The binder covered one face of a helix in the Paenibacillus UPF0102 protein A3842_02455, together with the loop that follows it. This surface ran from charged side chains at the start of the helix, through a partly hydrophobic middle, to a tyrosine in the loop.

Target sequence: MSEVSSEEPYTRKQKGADGEKAAQQYLTAQGYRIIECNWRCRSGELDIIAEYGEVLVFIEVRSRSGSPLQGTPEESVDERKIRQVRATAQVYMHMKNAYERRVSFDVITVMLNEGRSIASLHHIREAF

Starting design, an 81-residue minibinder: EIDFDEYRRERGFSADPKGIVMLLLSFDAEPPDFTPETVREFERAYEYAMERVRDPRERRFLRFVRREYRAQARFFARRRR

Here is the predicted structure of the unmutated complex.
């Protein structure tokens, strides 16, 4: 139980949690209603599930810190991951009887400062 | 060659329409290469589900699932060339 101070390294787990929190706050401020976070089933997991009007929105959150020169995950975007997210969303829709809802698959990229503040947030609607 | 009743039971899905739709969704979620054989097996699973699911909303959802699968299968076929 070492004391946790502001000087401790900013871990990947903390960056993920901070990014997801930022995304949720952003979505709420934009008028989205958040339904679920971190929903899991055998097929995979969904980071944020929200609704905006009649649209059921599945949001993948990507947290980044440091230089933009680290490369973008888009070059390593696994078509397998996209299929997994889409398949997982279909399971969610079936389990909630959301058969006739319009759907959107969005990405929110959150850039984080070393002080754990938000440097920027980019919301790509219908990203995939 | 897949016995879909056995396949369903092995995965613990019920025999009612809810379980039958789950069968198709889980079959699609397992990542095969999109070979002629695997595509044929998916189509057979789709027909199996359509024969047993009567609710119009669920049938519409099954058609949506099939459309998504076929779009992905076409994409992979182009990549192999």
């Amino acid at each position: 139980m070492s004391e946790v101070s502001s000087e401790e390294p900013y871990t990947r787990k903390q960056k993920g949690a901070d990014g997801e929190k930022a995304a949720q706050q952003y979505l709420t401020a934009q008028g989205y209603r958040i339904i679920e976070c971190n929903w899991r089933c055998r097929s995979g997991e969904l980071d944020i599930i929200a609704e905006y009007g009649e649209v059921l929105v599945f949001i993948e959150v990507r947290s980044r810190s440091g230089s933009p020169l680290q490369g973008t995950p888009e070059e390593s975007v696994d078509e397998r991951k996209i299929r997994q997210v889409r398949a997982t969303a279909q399971v969610y829709m079936h389990m909630k009887n959301a058969y006739e809802r319009r759907v959107s698959f969005d990405v929110i990229t959150v850039m984080l400062n070393e002080g754990r503040s938000i440097a920027s947030l980019h919301h790509i609607r219908e990203a995939f | 060659e897949i016995d879909f009743d056995e396949y369903r039971r092995e995965r613990g899905f019920s025999a009612d329409p809810k379980g039958i739709v789950m069968l198709l969704l889980s079959f699609d979620a397992e990542p095969p290469d999109f070979t002629p054989e695997t595509v044929r097996e998916f189509e057979r699973a789709y027909e199996y589900a359509m024969e047993r699911v009567r609710d119009p909303r669920e049938r519409r959802f099954l058609r949506f699932v099939r459309r998504e699968y076929r779009a992905q299968a076409r994409f992979f076929a182009r990549r192999r060339r």

All structures and changes in binding were computed, and none was checked by experiment. Each trial was built on and compared with the reference, the best design up to that point.

In the first trial, Leu25Val was predicted to weaken binding greatly. Leu25, in the binder's second helix, had rested against target Gln90, Val91 and His94, whereas the variant had no reliable placement. Valine is shorter and less suited to helices, and probably could not fill the same space.

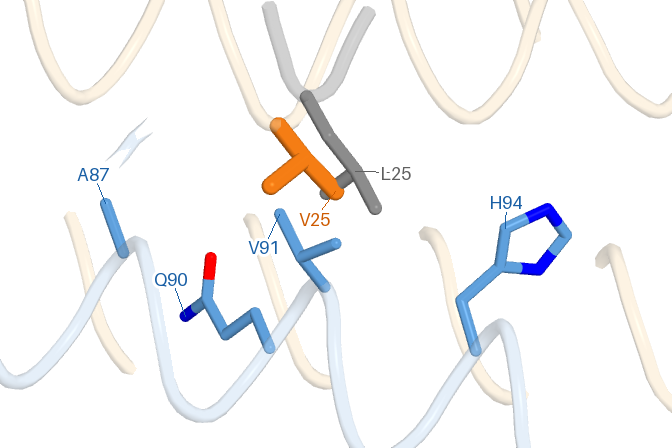
Leu25Val, with the old side chain in gray, the new one in orange, and target Ala87, Gln90, Val91 and His94 in blue. Dashes in these pictures mark polar contacts in a single prediction; only those that persist from model to model count as bonds in the text.

With Leu25Phe, the binder was predicted to hold the target far less firmly. The bound arrangement again became uncertain. Since both a smaller and a larger hydrophobic residue fared poorly, this site appeared to select for leucine's shape.

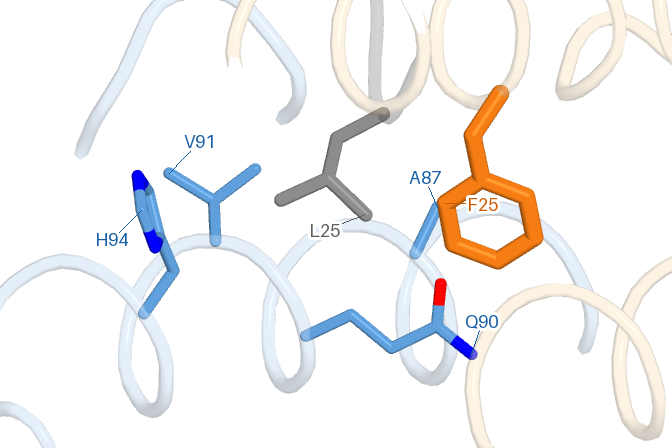
Leu25Phe, overlaid on the reference pose, near target Gln90, Val91 and His94.

Pro32His was flagged for a large predicted loss of affinity. This binder loop proline had only grazed target Arg83, yet the variant could not be positioned with confidence. So light a contact did not explain the loss, although proline's rigidity may have shaped the loop.

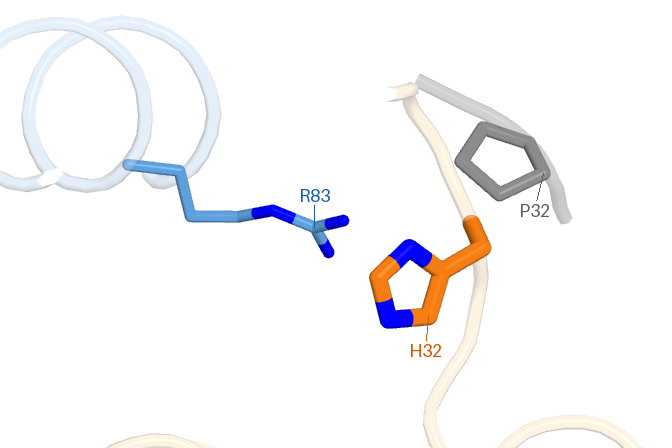
Pro32His beside target Arg83.

After Arg11Asn + Phe61Arg + Phe75Pro, the complex was expected to form much less readily. In the binder's fourth helix, Phe61 had lain against target Gln90, Met93, His94 and Tyr99, and Phe75 against Glu79; Arg11, in the first helix, had brushed target Arg42. No dependable pose remained. Charge at a packed site and proline within a helix were both plausible causes.

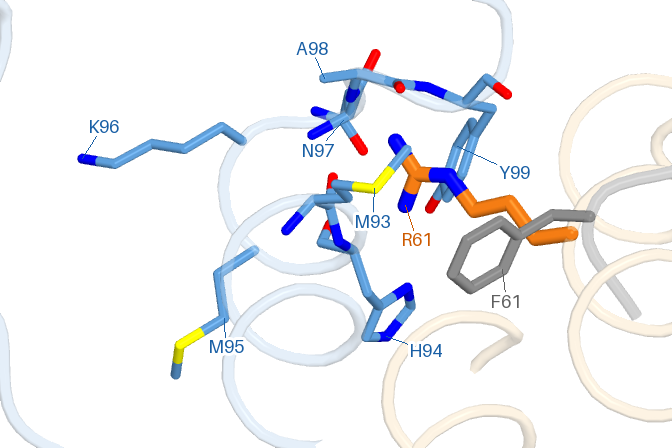
Phe61Arg, overlaid on the reference pose, near target Met93, His94 and Tyr99.

The Arg79Tyr variant's predicted affinity was roughly maintained, and the starting design remained the reference. Near the end of the binder's fourth helix, a salt bridge to target Glu79 gave way to a glancing contact, suggesting that this peripheral charge pair contributed little.

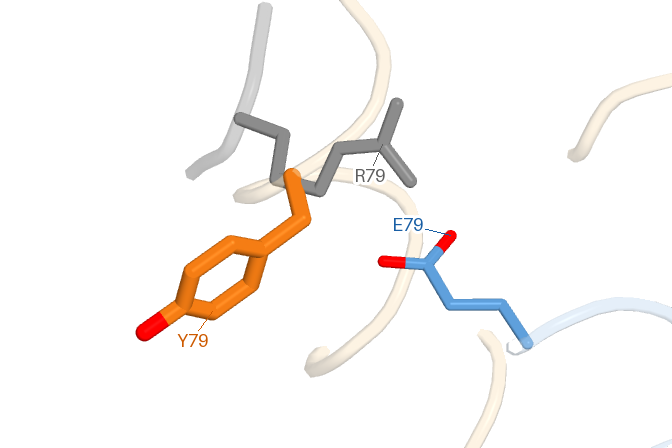
Binder Arg79Tyr beside target Glu79.

Phe64Arg made the binder a tighter predicted partner and was carried forward. The phenylalanine, in the fourth helix, had leaned on target Gln90. Arginine instead hydrogen-bonded to the backbone of target Tyr99 and Arg101, while binder Glu68 gained a hydrogen bond to Gln90. Its long reach and multiple hydrogen-bond donors probably suited the free carbonyls of the target loop.

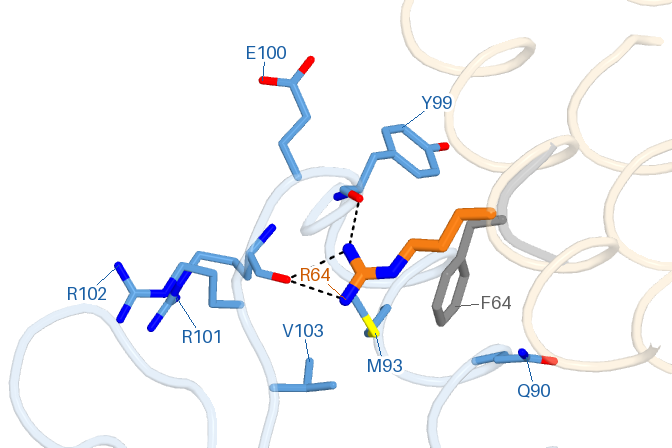
Phe64Arg among target Gln90, Tyr99, Glu100 and Arg101.

Asp33Ser was predicted to leave binding essentially unchanged and was not kept. The loop aspartate had made no lasting contact, and serine only skimmed target Arg83. The backbones of binder Arg11 and Asp28 gained hydrogen bonds to target Arg42 and Arg83, respectively, without evident benefit.

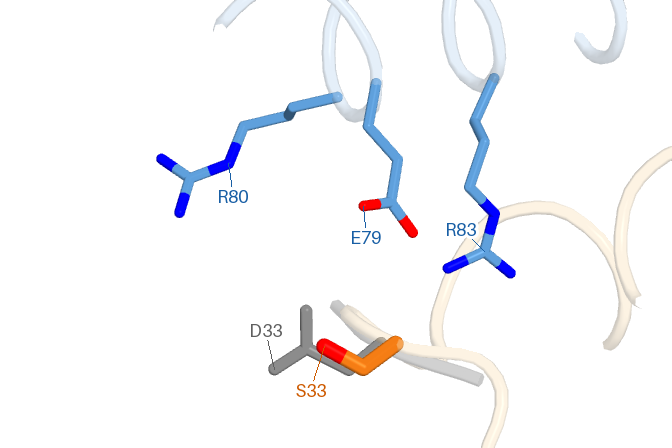
Asp33Ser near target Glu79, Arg80 and Arg83.

With Met22Trp, the binder's modelled hold on the target was much weaker. Met22, in the second helix, had fitted against target Val91 and His94, and the variant found no convincing position. A rigid indole was probably too bulky to replace the flexible methionine.

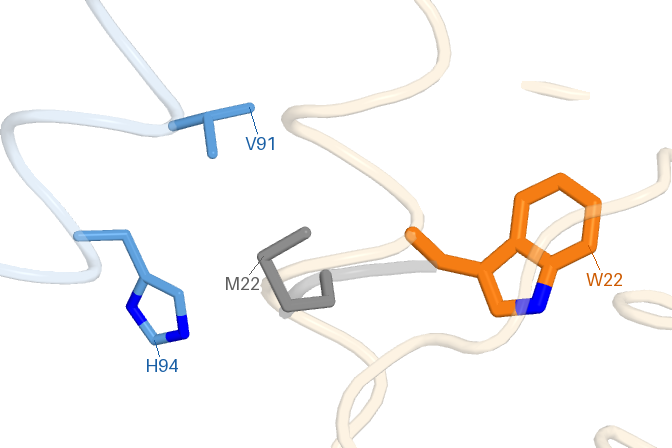
Met22Trp, overlaid on the reference pose, beside target Val91 and His94.

Arg64Lys + Glu68Leu + Arg79Ile was flagged for a steep fall in computed affinity. Lys64 lost the backbone hydrogen bonds and only just reached target Tyr99. Leu68 lay against target Arg86 but gave up glutamate's salt bridge to it and hydrogen bond to Gln90. Binder position 79 had no persistent contact in either design. Elsewhere, binder Gln72 gained packing with target Arg83, and binder Phe61 lost it with Met93. The missing polar bonds were the likeliest cause.

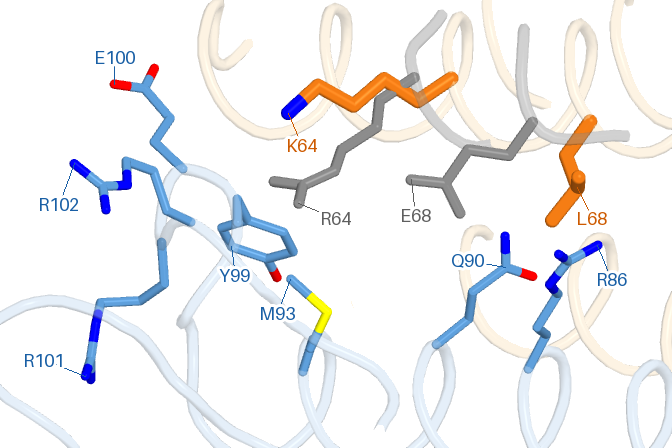
Arg64Lys + Glu68Leu near target Arg86, Gln90, Tyr99 and Arg101.

After Arg64Lys alone, the complex was expected to form far less readily. Lysine made only faint contact with target Arg101 and Val103, in place of the bonds to the loop backbone. Because the positive charge was preserved, arginine's advantage seemed to lie in the reach and geometry of its guanidinium group.

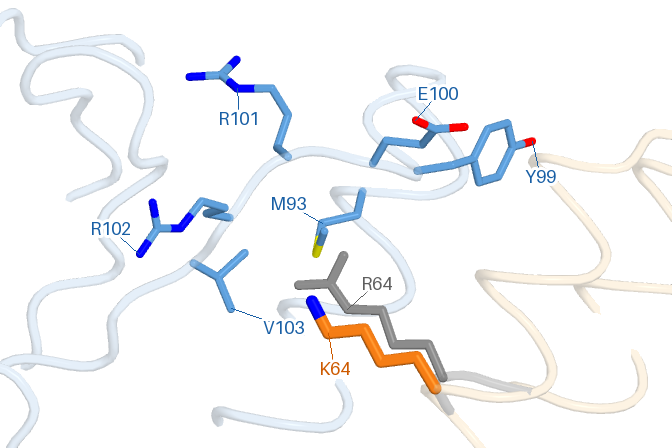
Arg64Lys near target Tyr99, Arg101 and Val103.

The Pro32Asp + Val65Tyr + Phe76Arg variant's predicted affinity decreased sharply, and its placement was uncertain. In the reference, the backbone of binder Pro32 had hydrogen-bonded to target Arg83, while fourth-helix Val65 had met target Gln90, and Phe76 had covered target Glu79 and Arg83. A looser loop, crowding by tyrosine or repulsion between arginines could each have contributed.

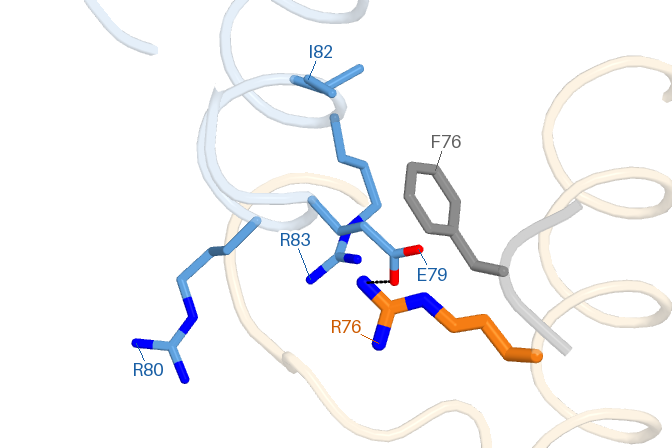
Phe76Arg near target Glu79, Ile82 and Arg83.

Phe76Asn made the binder a looser predicted partner. The small polar side chain kept neither of the ring's contacts with target Glu79 and Arg83. Binder Ala29 and Gln72 gained packing against target Ser43 and Arg83, respectively, but apparently did not compensate for a ring lying along the carbon stems of those charged residues.

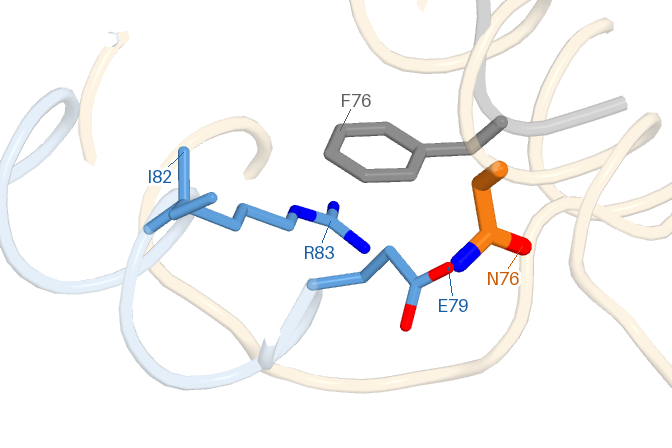
Phe76Asn near target Glu79, Ile82 and Arg83.

Phe34Val + Arg57Glu + Arg64His was predicted to weaken binding severely, leaving no trustworthy pose. Binder loop residue Phe34 had rested on target Arg83, and fourth-helix Arg57 had contacted target Tyr99 and hydrogen-bonded to the Asn97 backbone. Losing Arg64's bonds may have sufficed, given the lysine result, but the three effects were not separated.

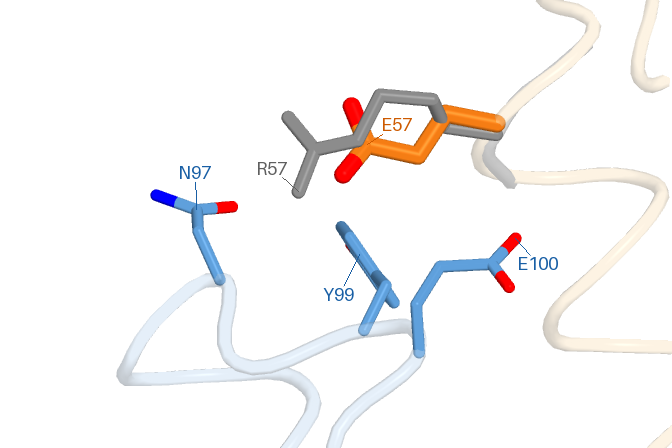
Arg57Glu near target Asn97, Tyr99 and Glu100.

With Pro31Phe, the binder was predicted to hold the target more firmly, and this variant became the reference. Old and new loop residues alike only grazed target Arg83, and binder Arg57 lost its contacts with target Asn97 and Tyr99. The contacts did not explain the gain.

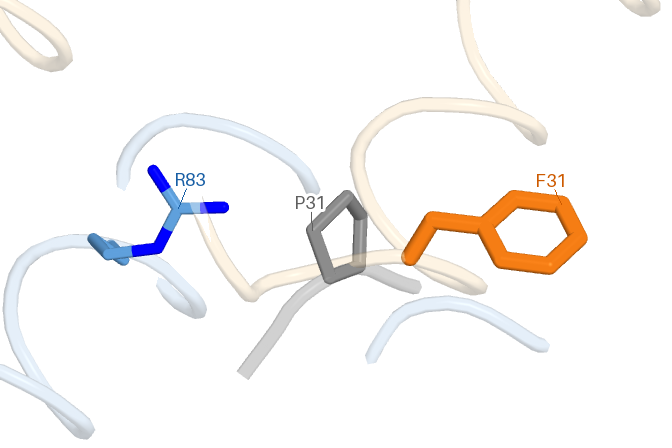
Pro31Phe beside target Arg83.

Val65Ala + Phe75Arg + Phe76Tyr was flagged for a predicted loss of affinity. Ala65 retained little of valine's contact with target Gln90, Arg75 only skimmed target Glu79 and Ile82, and Tyr76 lost the packing on Glu79 and Arg83. Binder Arg79 also lost a salt bridge to Glu79 present in this reference, although binder Arg57 and Glu68 gained packing on target Tyr99 and Gln90. Poorer packing at positions 65 and 76 was a plausible explanation.

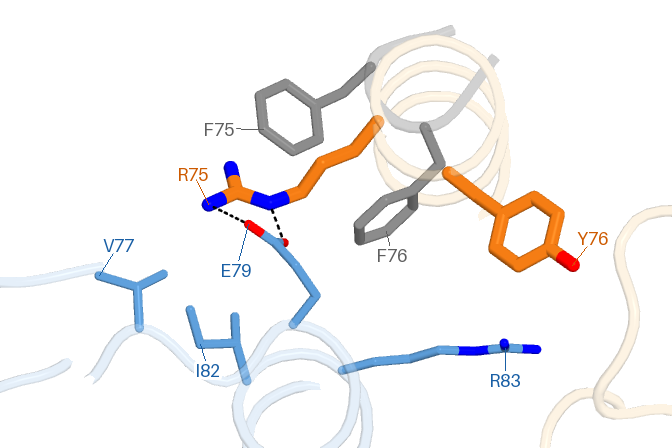
Phe75Arg + Phe76Tyr near target Glu79, Ile82 and Arg83.

After Asp28Val + Glu58Leu + Phe75Arg, the complex was expected to form more readily, and all three substitutions were kept. Arg75 now formed a salt bridge with target Glu79, which phenylalanine had scarcely reached. Fourth-helix Leu58 still lay against target Tyr99, without glutamate's hydrogen bond. Second-helix Val28 traded a salt bridge to target Arg83 for light contacts with Ala87 and Gln90, and binder Phe76 no longer rested on Arg83. The new charge pair and added hydrophobic surface may have outweighed these losses, but no single substitution could be credited.

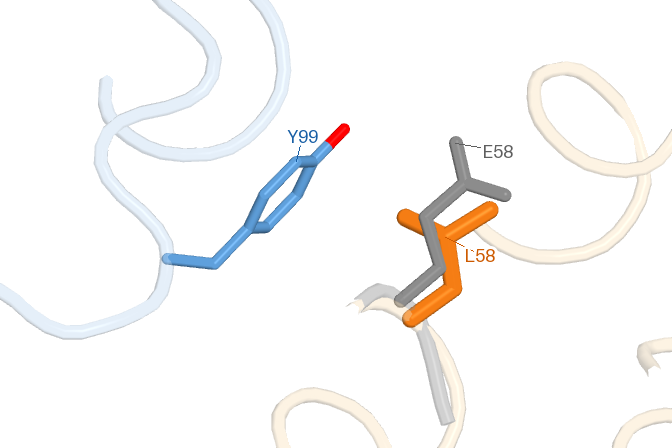
Glu58Leu beside target Tyr99.

The Leu25Asn + Arg57Phe + Phe61Leu variant's computed affinity fell greatly, and no clear binding mode emerged. Binder Leu25 and Phe61 had together covered target Gln90, Val91, Met93, His94 and Tyr99, while Arg57 in this reference hydrogen-bonded to the target Asn97 backbone. Making one central residue polar and shrinking the other probably disrupted that packing.

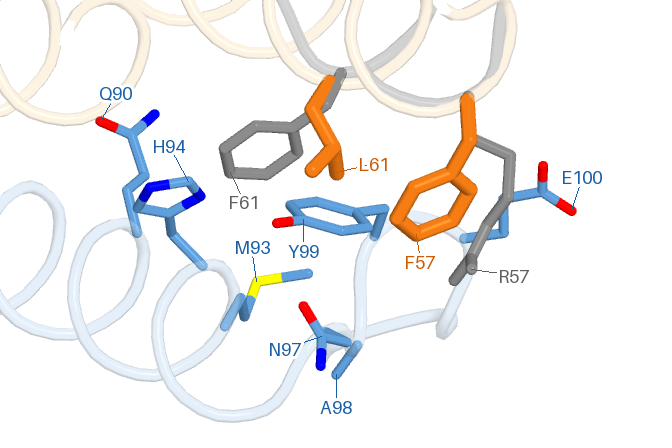
Arg57Phe + Phe61Leu, overlaid on the reference pose, near target Met93, His94, Asn97 and Tyr99.

Lys18Tyr + Val28Ile + Ala29Leu, all in the second helix, made the binder a looser predicted partner. Tyr18 kept the packing and its own backbone's hydrogen bond to target His94, but lost lysine's bonds to the His94 backbone, Asn97 and Tyr99. Ile28 matched valine's light contacts, and Leu29 added target Ala87 to the existing Ser43 contact. Loss of the lysine's network was the likeliest cause, though it was not isolated.

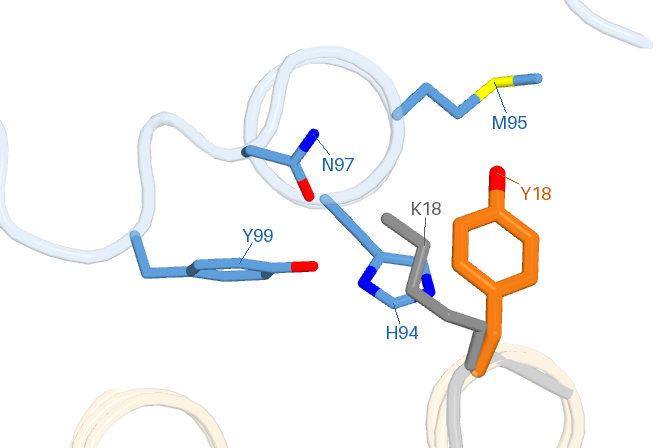
Lys18Tyr near target His94, Asn97 and Tyr99.

The best design overall carried Asp28Val + Pro31Phe + Glu58Leu + Phe64Arg + Phe75Arg. Its interface was modelled with confidence, and it was predicted to bind far better than the starting design.

Final sequence: EIDFDEYRRERGFSADPKGIVMLLLSFVAEFPDFTPETVREFERAYEYAMERVRDPRLRRFLRRVRREYRAQARRFARRRR

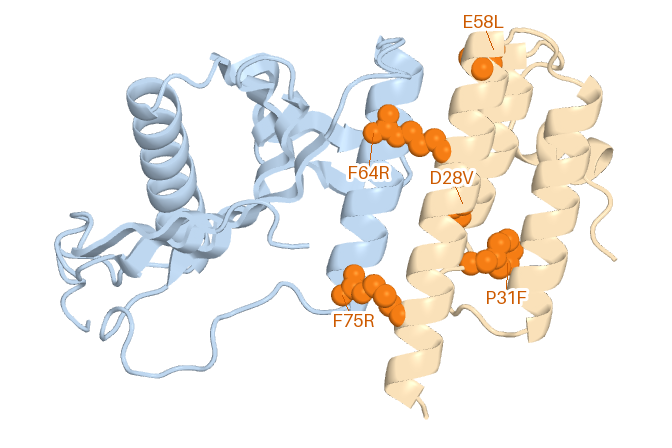
The final complex, with the target in pale blue, the binder in pale orange and the side chains that differ from the start as orange spheres.

The predictions favored a closely fitted hydrophobic center, with binder Val21, Met22, Leu25, Phe61 and Val65 covering the target helix from Gln90 to Met95. Beside it, they favored long hydrogen-bond donors directed at the target loop, most clearly Arg64 and probably Lys18. Toward the helix's charged end, the preferred design paired binder Glu68 with target Arg86, and binder Arg75 and the more dispensable Arg79 with target Glu79. It also set binder Pro32 and Phe34 against target Arg83 and had phenylalanines at positions 31 and 76. The predictions argued against resizing Leu25, enlarging Met22, replacing Pro32, making Phe76 small and polar, or exchanging Arg64 even for lysine.